The target is a glutathione-dependent formaldehyde-activating enzyme domain-containing protein from Hypocreales.

Target sequence: MTTLKPKYKPFPMNLLSQPDNNLQTYTGNCHCGHIQFTVTISPPFPEHQVASCNCSICRRNGYLLIYPLRENVTITKGDGQEGQYRFNRRKATHKFCGRCGSSVFVDFNGQEAKDVIGVNVRLLNGVDLDDLALRFVDGASHPGEYRVD

Starting minibinder sequence: QQQQKKKRKKLTAKELRALLFHYYALYLHYLASGWSDDDAYARAREEFRAHPNVNDDDDFAFILFFQ

Predicted structure:
């Protein structure tokens, strides 16, 4: 008996864009509306897997993350005006609304062919957050130490 | 310790590509969580290799995909 297998429907992880006929576009916004965007993914929710992680940043920011290609995300308002936070190895920039505090994106500045952006599903309209295909990620198991000075 | 526990169904090219994308996203998630690049890569590879349908040829594909 193993507890490593999650209790949700198995299907291919679709955190990156895949070409097919089952696309859906969602709108999203921070609470105050200063940052607005669209994201296109396949498959649509609730089948699209969502990362649910126990690490220090995810638990504090309330992340439920998907990882589409950047080309499938369009920032329609507030582009370039996000607050930015980096920590530890500084490989990822956590972007948030400076007015209302909503956690919006995780930016990696990756290579062009795999240029991916993390999107917080909590900001998406028309998504039932209680009916998501969650994949638990044990990010807190990192051998490095999280400390507050 | 057994390298082969039971007969495994070979992954199709489409299935392998989907798994590679899945574990690439997981690698990025570990980076977002503050992991070092080496640690994120090693963990994503460990989880990929643990998948029951993944074999040594698929592991070479993983290495190439992450270059």
């Amino acid at each position: 008996m193993t507890t490593l297998k999650p209790k949700y429907k198995p299907f291919p992880m679709n955190l990156l864009s895949q070409p097919d006929n089952n696309l859906q576009t969602y709108t999203g916004n921070c609470h105050c509306g200063h940052i607005q965007f669209t994201v296109t993914i396949s498959p649509p929710f609730p089948e699209h897997q969502v990362a649910s992680c126990n690490c220090s940043i995810c638990r504090r920011n309330g992340y439920l993350l998907i990882y589409p290609l950047r080309e499938n995300v369009t920032i329609t308002k507030g582009d370039g005006q996000e607050g930015q936070y980096r920590f530890n190895r500084r490989k990822a920039t956590h972007k948030f609304c400076g007015r209302c505090g909503s956690s919006v994106f995780v930016d990696f500045n990756g290579q062009e062919a795999k240029d991916v952006i993390g999107v917080n599903v909590r900001l998406l309209n028309g998504v039932d957050l209680d009916d998501l295909a969650l994949r638990f990620v044990d990010g807190a198991s990192h051998p490095g130490e999280y400390r507050v000075d | 310790q057994q390298q082969q526990k039971k007969k495994r169904k070979k992954l199709t090219a489409k299935e392998l590509r989907a798994l590679l994308f899945h574990y690439y996203a997981l690698y990025l998630h570990y980076l977002a969580s503050g992991w070092s690049d080496d640690d994120a890569y090693a963990r994503a590879r460990e989880e990929f290799r643990a998948h029951p349908n993944v074999n040594d040829d698929d592991d070479f594909a993983f290495i190439l995909f992450f270059q």

None of these binders has been made or tested; all structures and binding effects are predictions.

## Round 1: H22->R

Adding H22->R to the binder should make binding weaker. H22, in the binder's first helix, rests against target R135, whereas arginine meets target Q49 instead. A long, positively charged side chain is probably a poor neighbor for another arginine. The starting design remains the current lead.

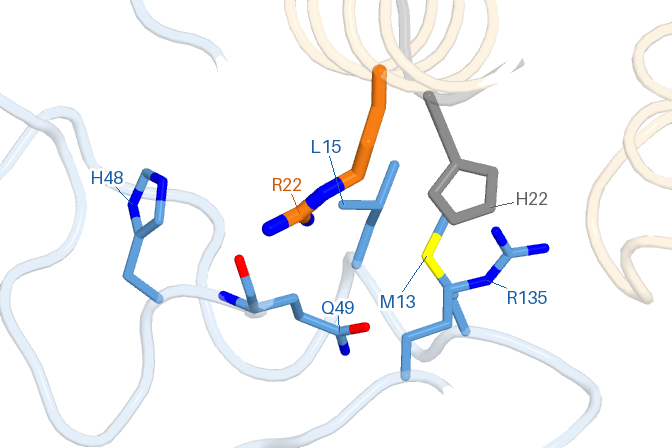
H22->R near target Q49 and R135, with the old side chain in gray, the new one in orange and target residues in blue. Each close-up shows one of several predicted models, with close polar atoms joined by dashes; the text goes by what most predictions agree on, which may be fewer bonds.

## Round 2: H29->Y

Variant H29->Y is predicted to lower affinity sharply. Binder H29, also in the first helix, nestles among target C53, Y67 and V137 and hydrogen-bonds to Y67. With tyrosine, no reliable complex emerges. The site may need both the compact ring of histidine and its hydrogen-bonding nitrogens.

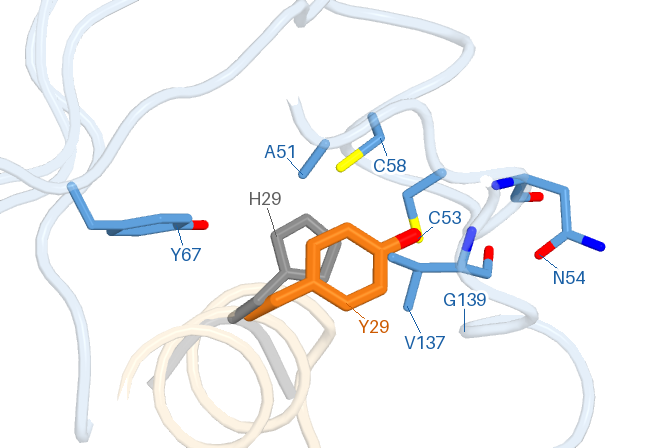
H29->Y laid onto the earlier design's pose, with target C53, Y67 and V137.

## Round 3: F21->L and H29->F

Together, F21->L and H29->F are expected to weaken binding greatly. Binder F21 lies against target L16 in the current lead, but the variant cannot be placed with confidence. Phenylalanine at 29 cannot supply the hydrogen bond to target Y67, a plausible cause, though the shorter side chain at 21 may contribute.

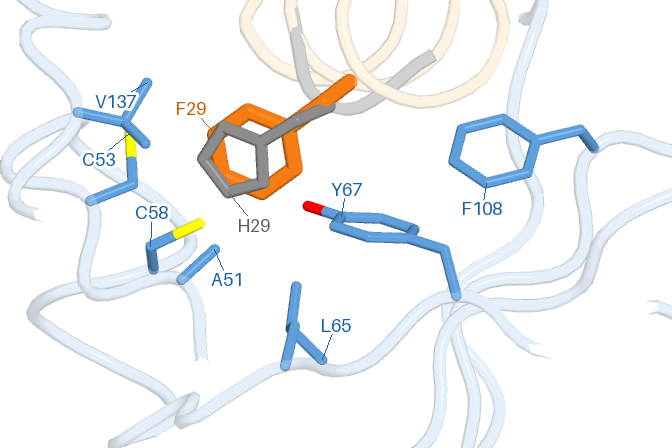
H29->F with target C53, Y67 and V137.

## Round 4: A18->L and Y24->D

Adding A18->L and Y24->D should make binding much weaker. In the binder's first helix, A18 grazes target Q18 and Y24 leans on target K114. The variant's position is uncertain. Aspartate might seem a natural partner for lysine, but it lacks the ring's broad surface and is poorly suited to helices. Either substitution could be responsible.

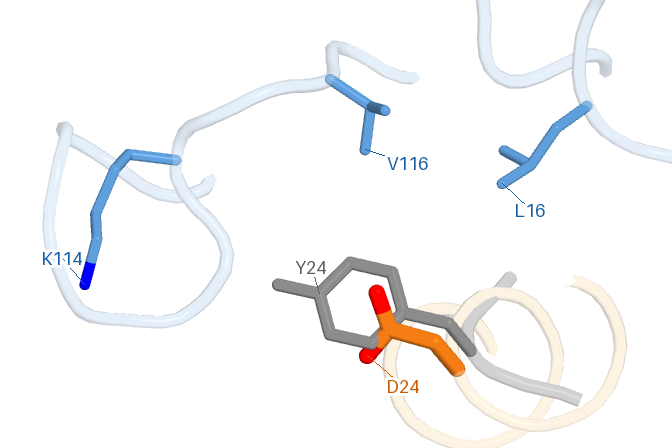
Y24->D with target K114 and V116.

## Round 5: L31->F

Variant L31->F is computed to be affinity-lowering. Binder L31, near the end of the first helix, touches target K91 and F108, while the phenylalanine variant has no dependable pose. Both residues are hydrophobic, so shape probably matters: a rigid ring may not fit where a branched leucine does.

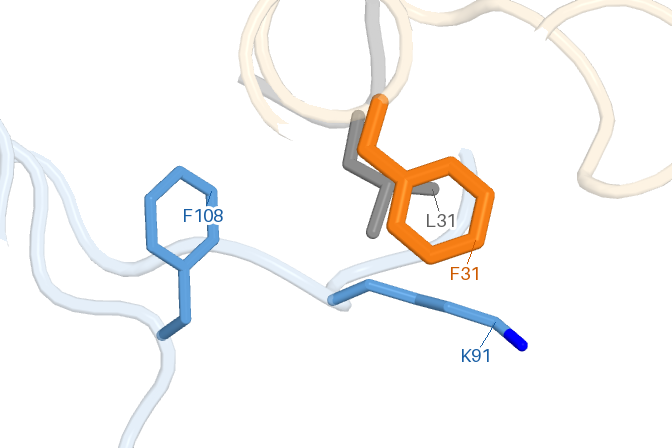
L31->F with target K91 and F108.

## Round 6: F21->Y and E47->L

In the model, F21->Y with E47->L weakens binding. Binder F21 loses its contact with target L16, and position 47, in the second helix, loses a marginal one with target R135. Neither replacement finds a lasting partner, although binder L26 gains target F11. A hydroxyl may be unwelcome beside leucine, but the two effects cannot be separated.

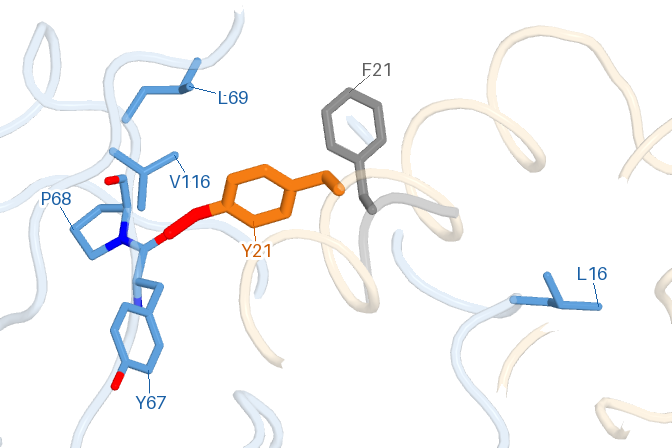
F21->Y with target L16, L69 and V116.

## Round 7: S33->T and H51->D

Adding S33->T and H51->D should make binding tighter. Threonine, with its extra methyl group, keeps the contact with target C55 and adds I57. In a binder loop, H51 has no regular partner, whereas D51 sits against target P10 and hydrogen-bonds to the backbone of target F11, a role well suited to a short carboxylate.

The binder also shifts: its K14 forms a salt bridge with target D20, and its E15 and L19 reach target L16. The pair shares the credit, and this variant becomes the current lead.

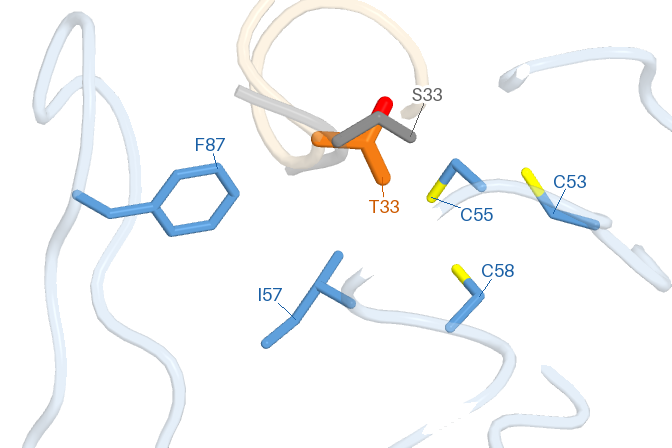
S33->T with target C55 and I57.

## Round 8: Y24->E and D51->W

Variant Y24->E with D51->W is predicted to have far lower affinity, and no convincing complex is found. Binder Y24 now only skims target E112 and A113, so glutamate could bring like charges together. Tryptophan at 51 removes the carboxylate and adds bulk where the binder meets target P10 and F11. Either could do the damage.

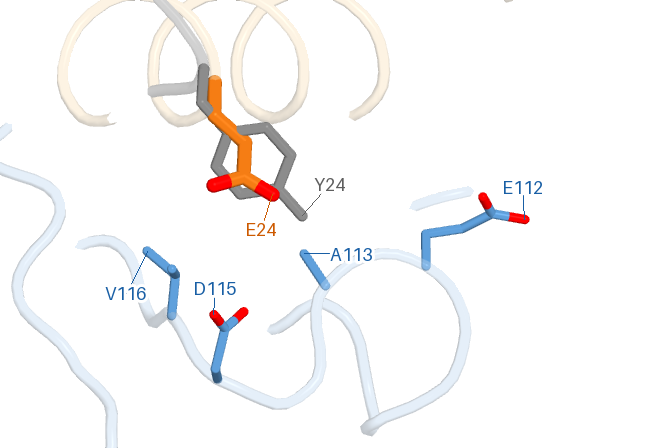
Y24->E laid onto the earlier design's pose, with target E112 and A113.

## Round 9: H22->E

H22->E in the binder is expected to weaken binding. In the current lead, H22 touches target F11 and R135 and hydrogen-bonds to R135. Glutamate does not pair with that arginine; it keeps F11 and hydrogen-bonds to the backbone of target L15 and L16. The binder shifts, regaining its F21 contact with target L16 but losing the K14 salt bridge and contacts made by E15 and L19. The new bonds apparently do not repay these losses.

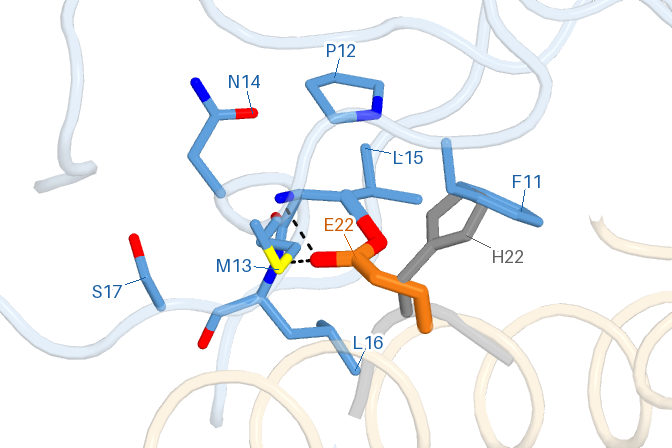
H22->E with target F11, L15 and L16.

## Round 10: H22->A, H29->S and E47->D

Adding H22->A, H29->S and E47->D should make binding far weaker. Binder A22 keeps target F11 but loses R135. Binder S29 still hydrogen-bonds to target Y67 but no longer reaches C53, and D47 preserves the contact with target Y8. As the complex shifts, binder F21 leaves target L69 and V116, despite gains elsewhere along the helix. Removing both histidine rings probably leaves space unfilled, although no single substitution is isolated.

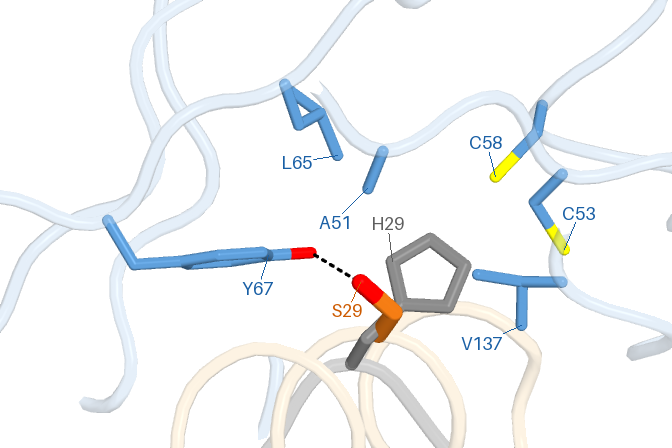
H29->S with target C53, Y67 and V137.

## Round 11: T33->S, R43->K and D51->H

The variant carrying T33->S, R43->K and D51->H is modelled as affinity-lowering. Binder S33 loses target I57, and K43, in the second helix, fails to keep arginine's hydrogen bond to target S141. Binder H51 merely brushes target M13, giving up P10 and F11. The K14 salt bridge also disappears, though binder Y27 gains target E112. This undoes round 7 and alters position 43, so the cause remains ambiguous.

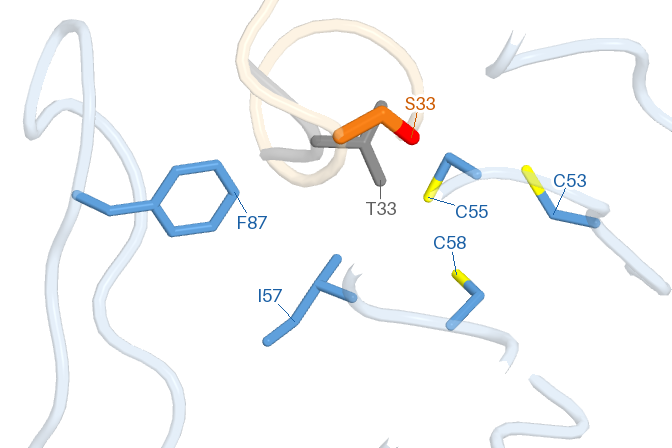
T33->S with target C55 and I57.

## Round 12: L26->R

L26->R in the binder is predicted to weaken binding severely. L26, in the first helix, makes a hydrophobic contact with target V137; with arginine, the binder has no well-defined placement. Burying a charge against valine, close to target R135, is likely to be costly.

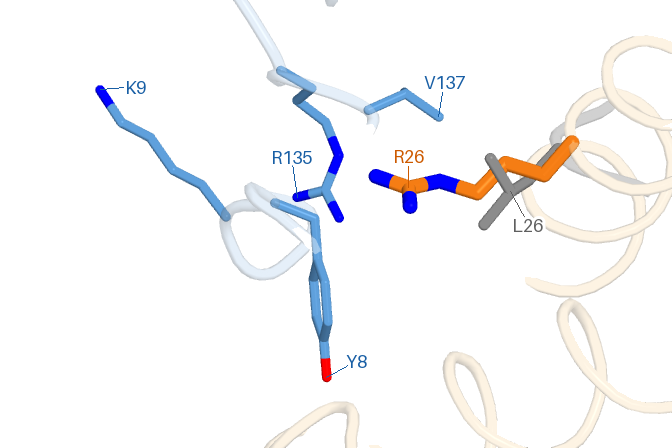
L26->R with target R135 and V137.

## Round 13: F65->Y

Adding F65->Y should make binding tighter. In the current lead, F65 in the binder's third helix has no consistent target contact, whereas tyrosine settles against target K114. Its hydroxyl may make the ring better suited to a partly exposed spot beside lysine. The substitution is carried into the current lead.

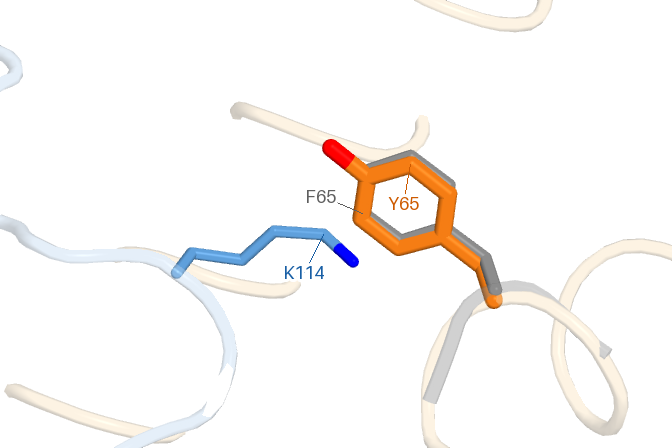
F65->Y with target K114.

## Round 14: H22->F, E47->A and Y65->F

The combination of H22->F, E47->A and Y65->F is computed to lower affinity greatly. Binder F22 touches target F11, Q49 and R135 but cannot make histidine's hydrogen bond. Binder A47 loses target Y8, F65 loses target K114, and L19 leaves target L16. Reversing round 13 probably explains part of the decline; the other shares are unknown.

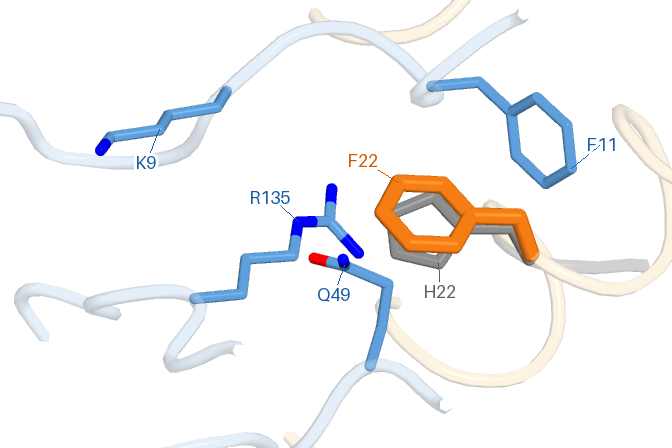
H22->F with target F11, Q49 and R135.

## Round 15: H22->T

H22->T in the binder is expected to weaken binding. Threonine retains target F11 but loses R135, and the binder's D51 and P52 come away from target P10, while its D39 gains a contact with target H142. Across the replacements at 22, none reproduces histidine's combination of ring contact and hydrogen bonding, which may explain the preference.

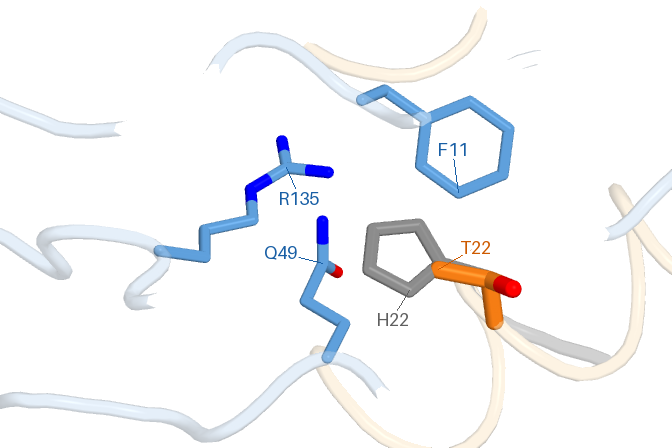
H22->T with target F11 and R135.

## Round 16: W35->N

Adding W35->N should make binding much weaker. W35, in the loop after the binder's first helix, lies against target G139 and H142 and hydrogen-bonds to the G139 backbone. The asparagine variant yields no trustworthy pose. Asparagine can also donate a hydrogen bond, so the indole's reach and broad face are probably what count.

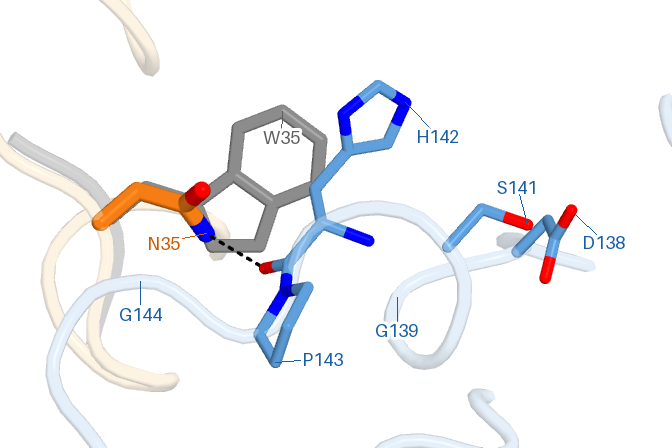
W35->N with target G139 and H142.

## Round 17: E15->I, Y24->N and T33->V

The variant with E15->I, Y24->N and T33->V is predicted to have much lower affinity. Binder I15 loses target L16. Binder Y24, which in the current lead rests on target K114 and hydrogen-bonds to the backbone of A113 and K114, gives way to an asparagine that scarcely reaches A113. Binder V33 keeps target C55 and I57. The lost contacts point toward positions 15 and 24, without clearing valine.

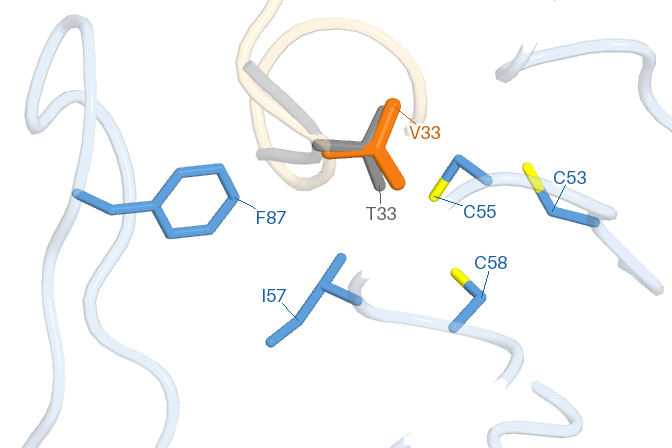
T33->V with target C55 and I57.

## Round 18: L11->F, Y30->F and T33->S

Together, L11->F, Y30->F and T33->S strengthen predicted binding. In the loop before the first helix, binder F11 extends leucine's contact with target M13 to L16. Binder F30 keeps target V137 and adds G139, while S33 gives up target I57. Target Y8 gains a hydrogen bond from binder H22 and contacts with Y23 and L26, although binder N53 loses a hydrogen bond to the target backbone.

Broader hydrophobic contact may account for the gain, but no substitution is tested alone. The I57 contact is evidently dispensable here. This variant becomes the current lead.

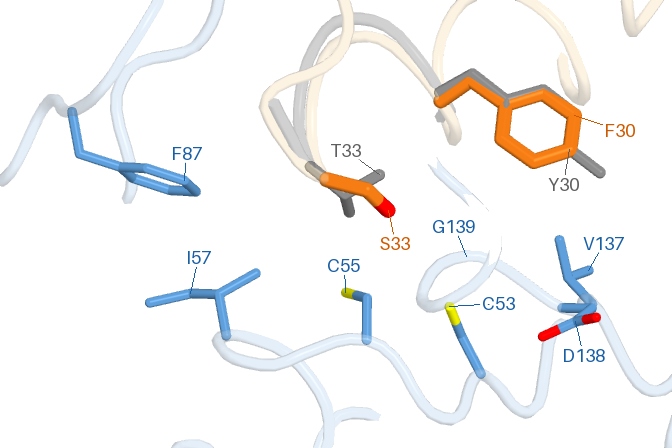
T33->S and Y30->F with target C55, I57, V137 and G139.

## What the target wants

The round 18 design is the best overall and is predicted to bind far better than the start. It carries L11->F, Y30->F, H51->D and F65->Y, with serine restored at 33.

Final sequence: QQQQKKKRKKFTAKELRALLFHYYALYLHFLASGWSDDDAYARAREEFRADPNVNDDDDFAFILYFQ

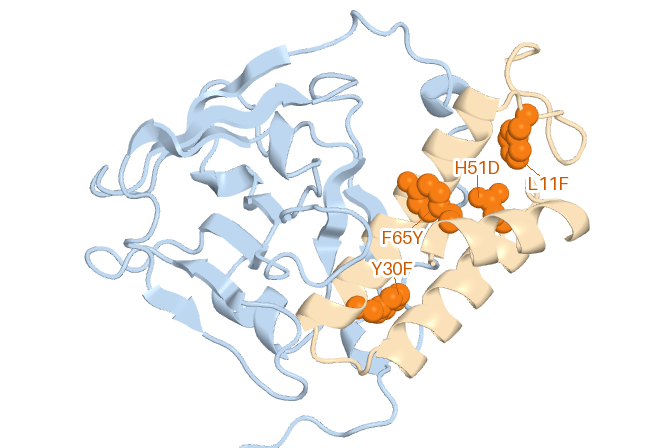
The final complex, with the target in pale blue, the binder in pale orange and side chains that differ from the start as orange spheres.

The predictions favor an interface built on the binder's first helix and the loop after it. Single substitutions give the clearest guidance: histidine at 29 for target C53, Y67 and V137; histidine at 22 for target Y8, F11 and R135; leucine at 26 for target V137; leucine at 31 for target K91 and F108; and tryptophan at 35 for target G139 and H142. In the third helix, tyrosine at 65 is favored beside target K114.

Combined substitutions give more tentative support to binder phenylalanines at 11, 21 and 30 against largely hydrophobic patches, tyrosine at 24 reaching the target backbone, arginine at 43 for target S141, and aspartate at 51 beside target P10 and F11. Position 33 accommodates serine or threonine.

The predictions disfavor arginine at 22 or 26, glutamate or threonine at 22, larger rings at 29 or 31, and a small polar residue at 35. Acids or asparagine at 24 are also suspect. Where a side chain both fills space and makes a hydrogen bond, a replacement offering only one of these tends to fare worse.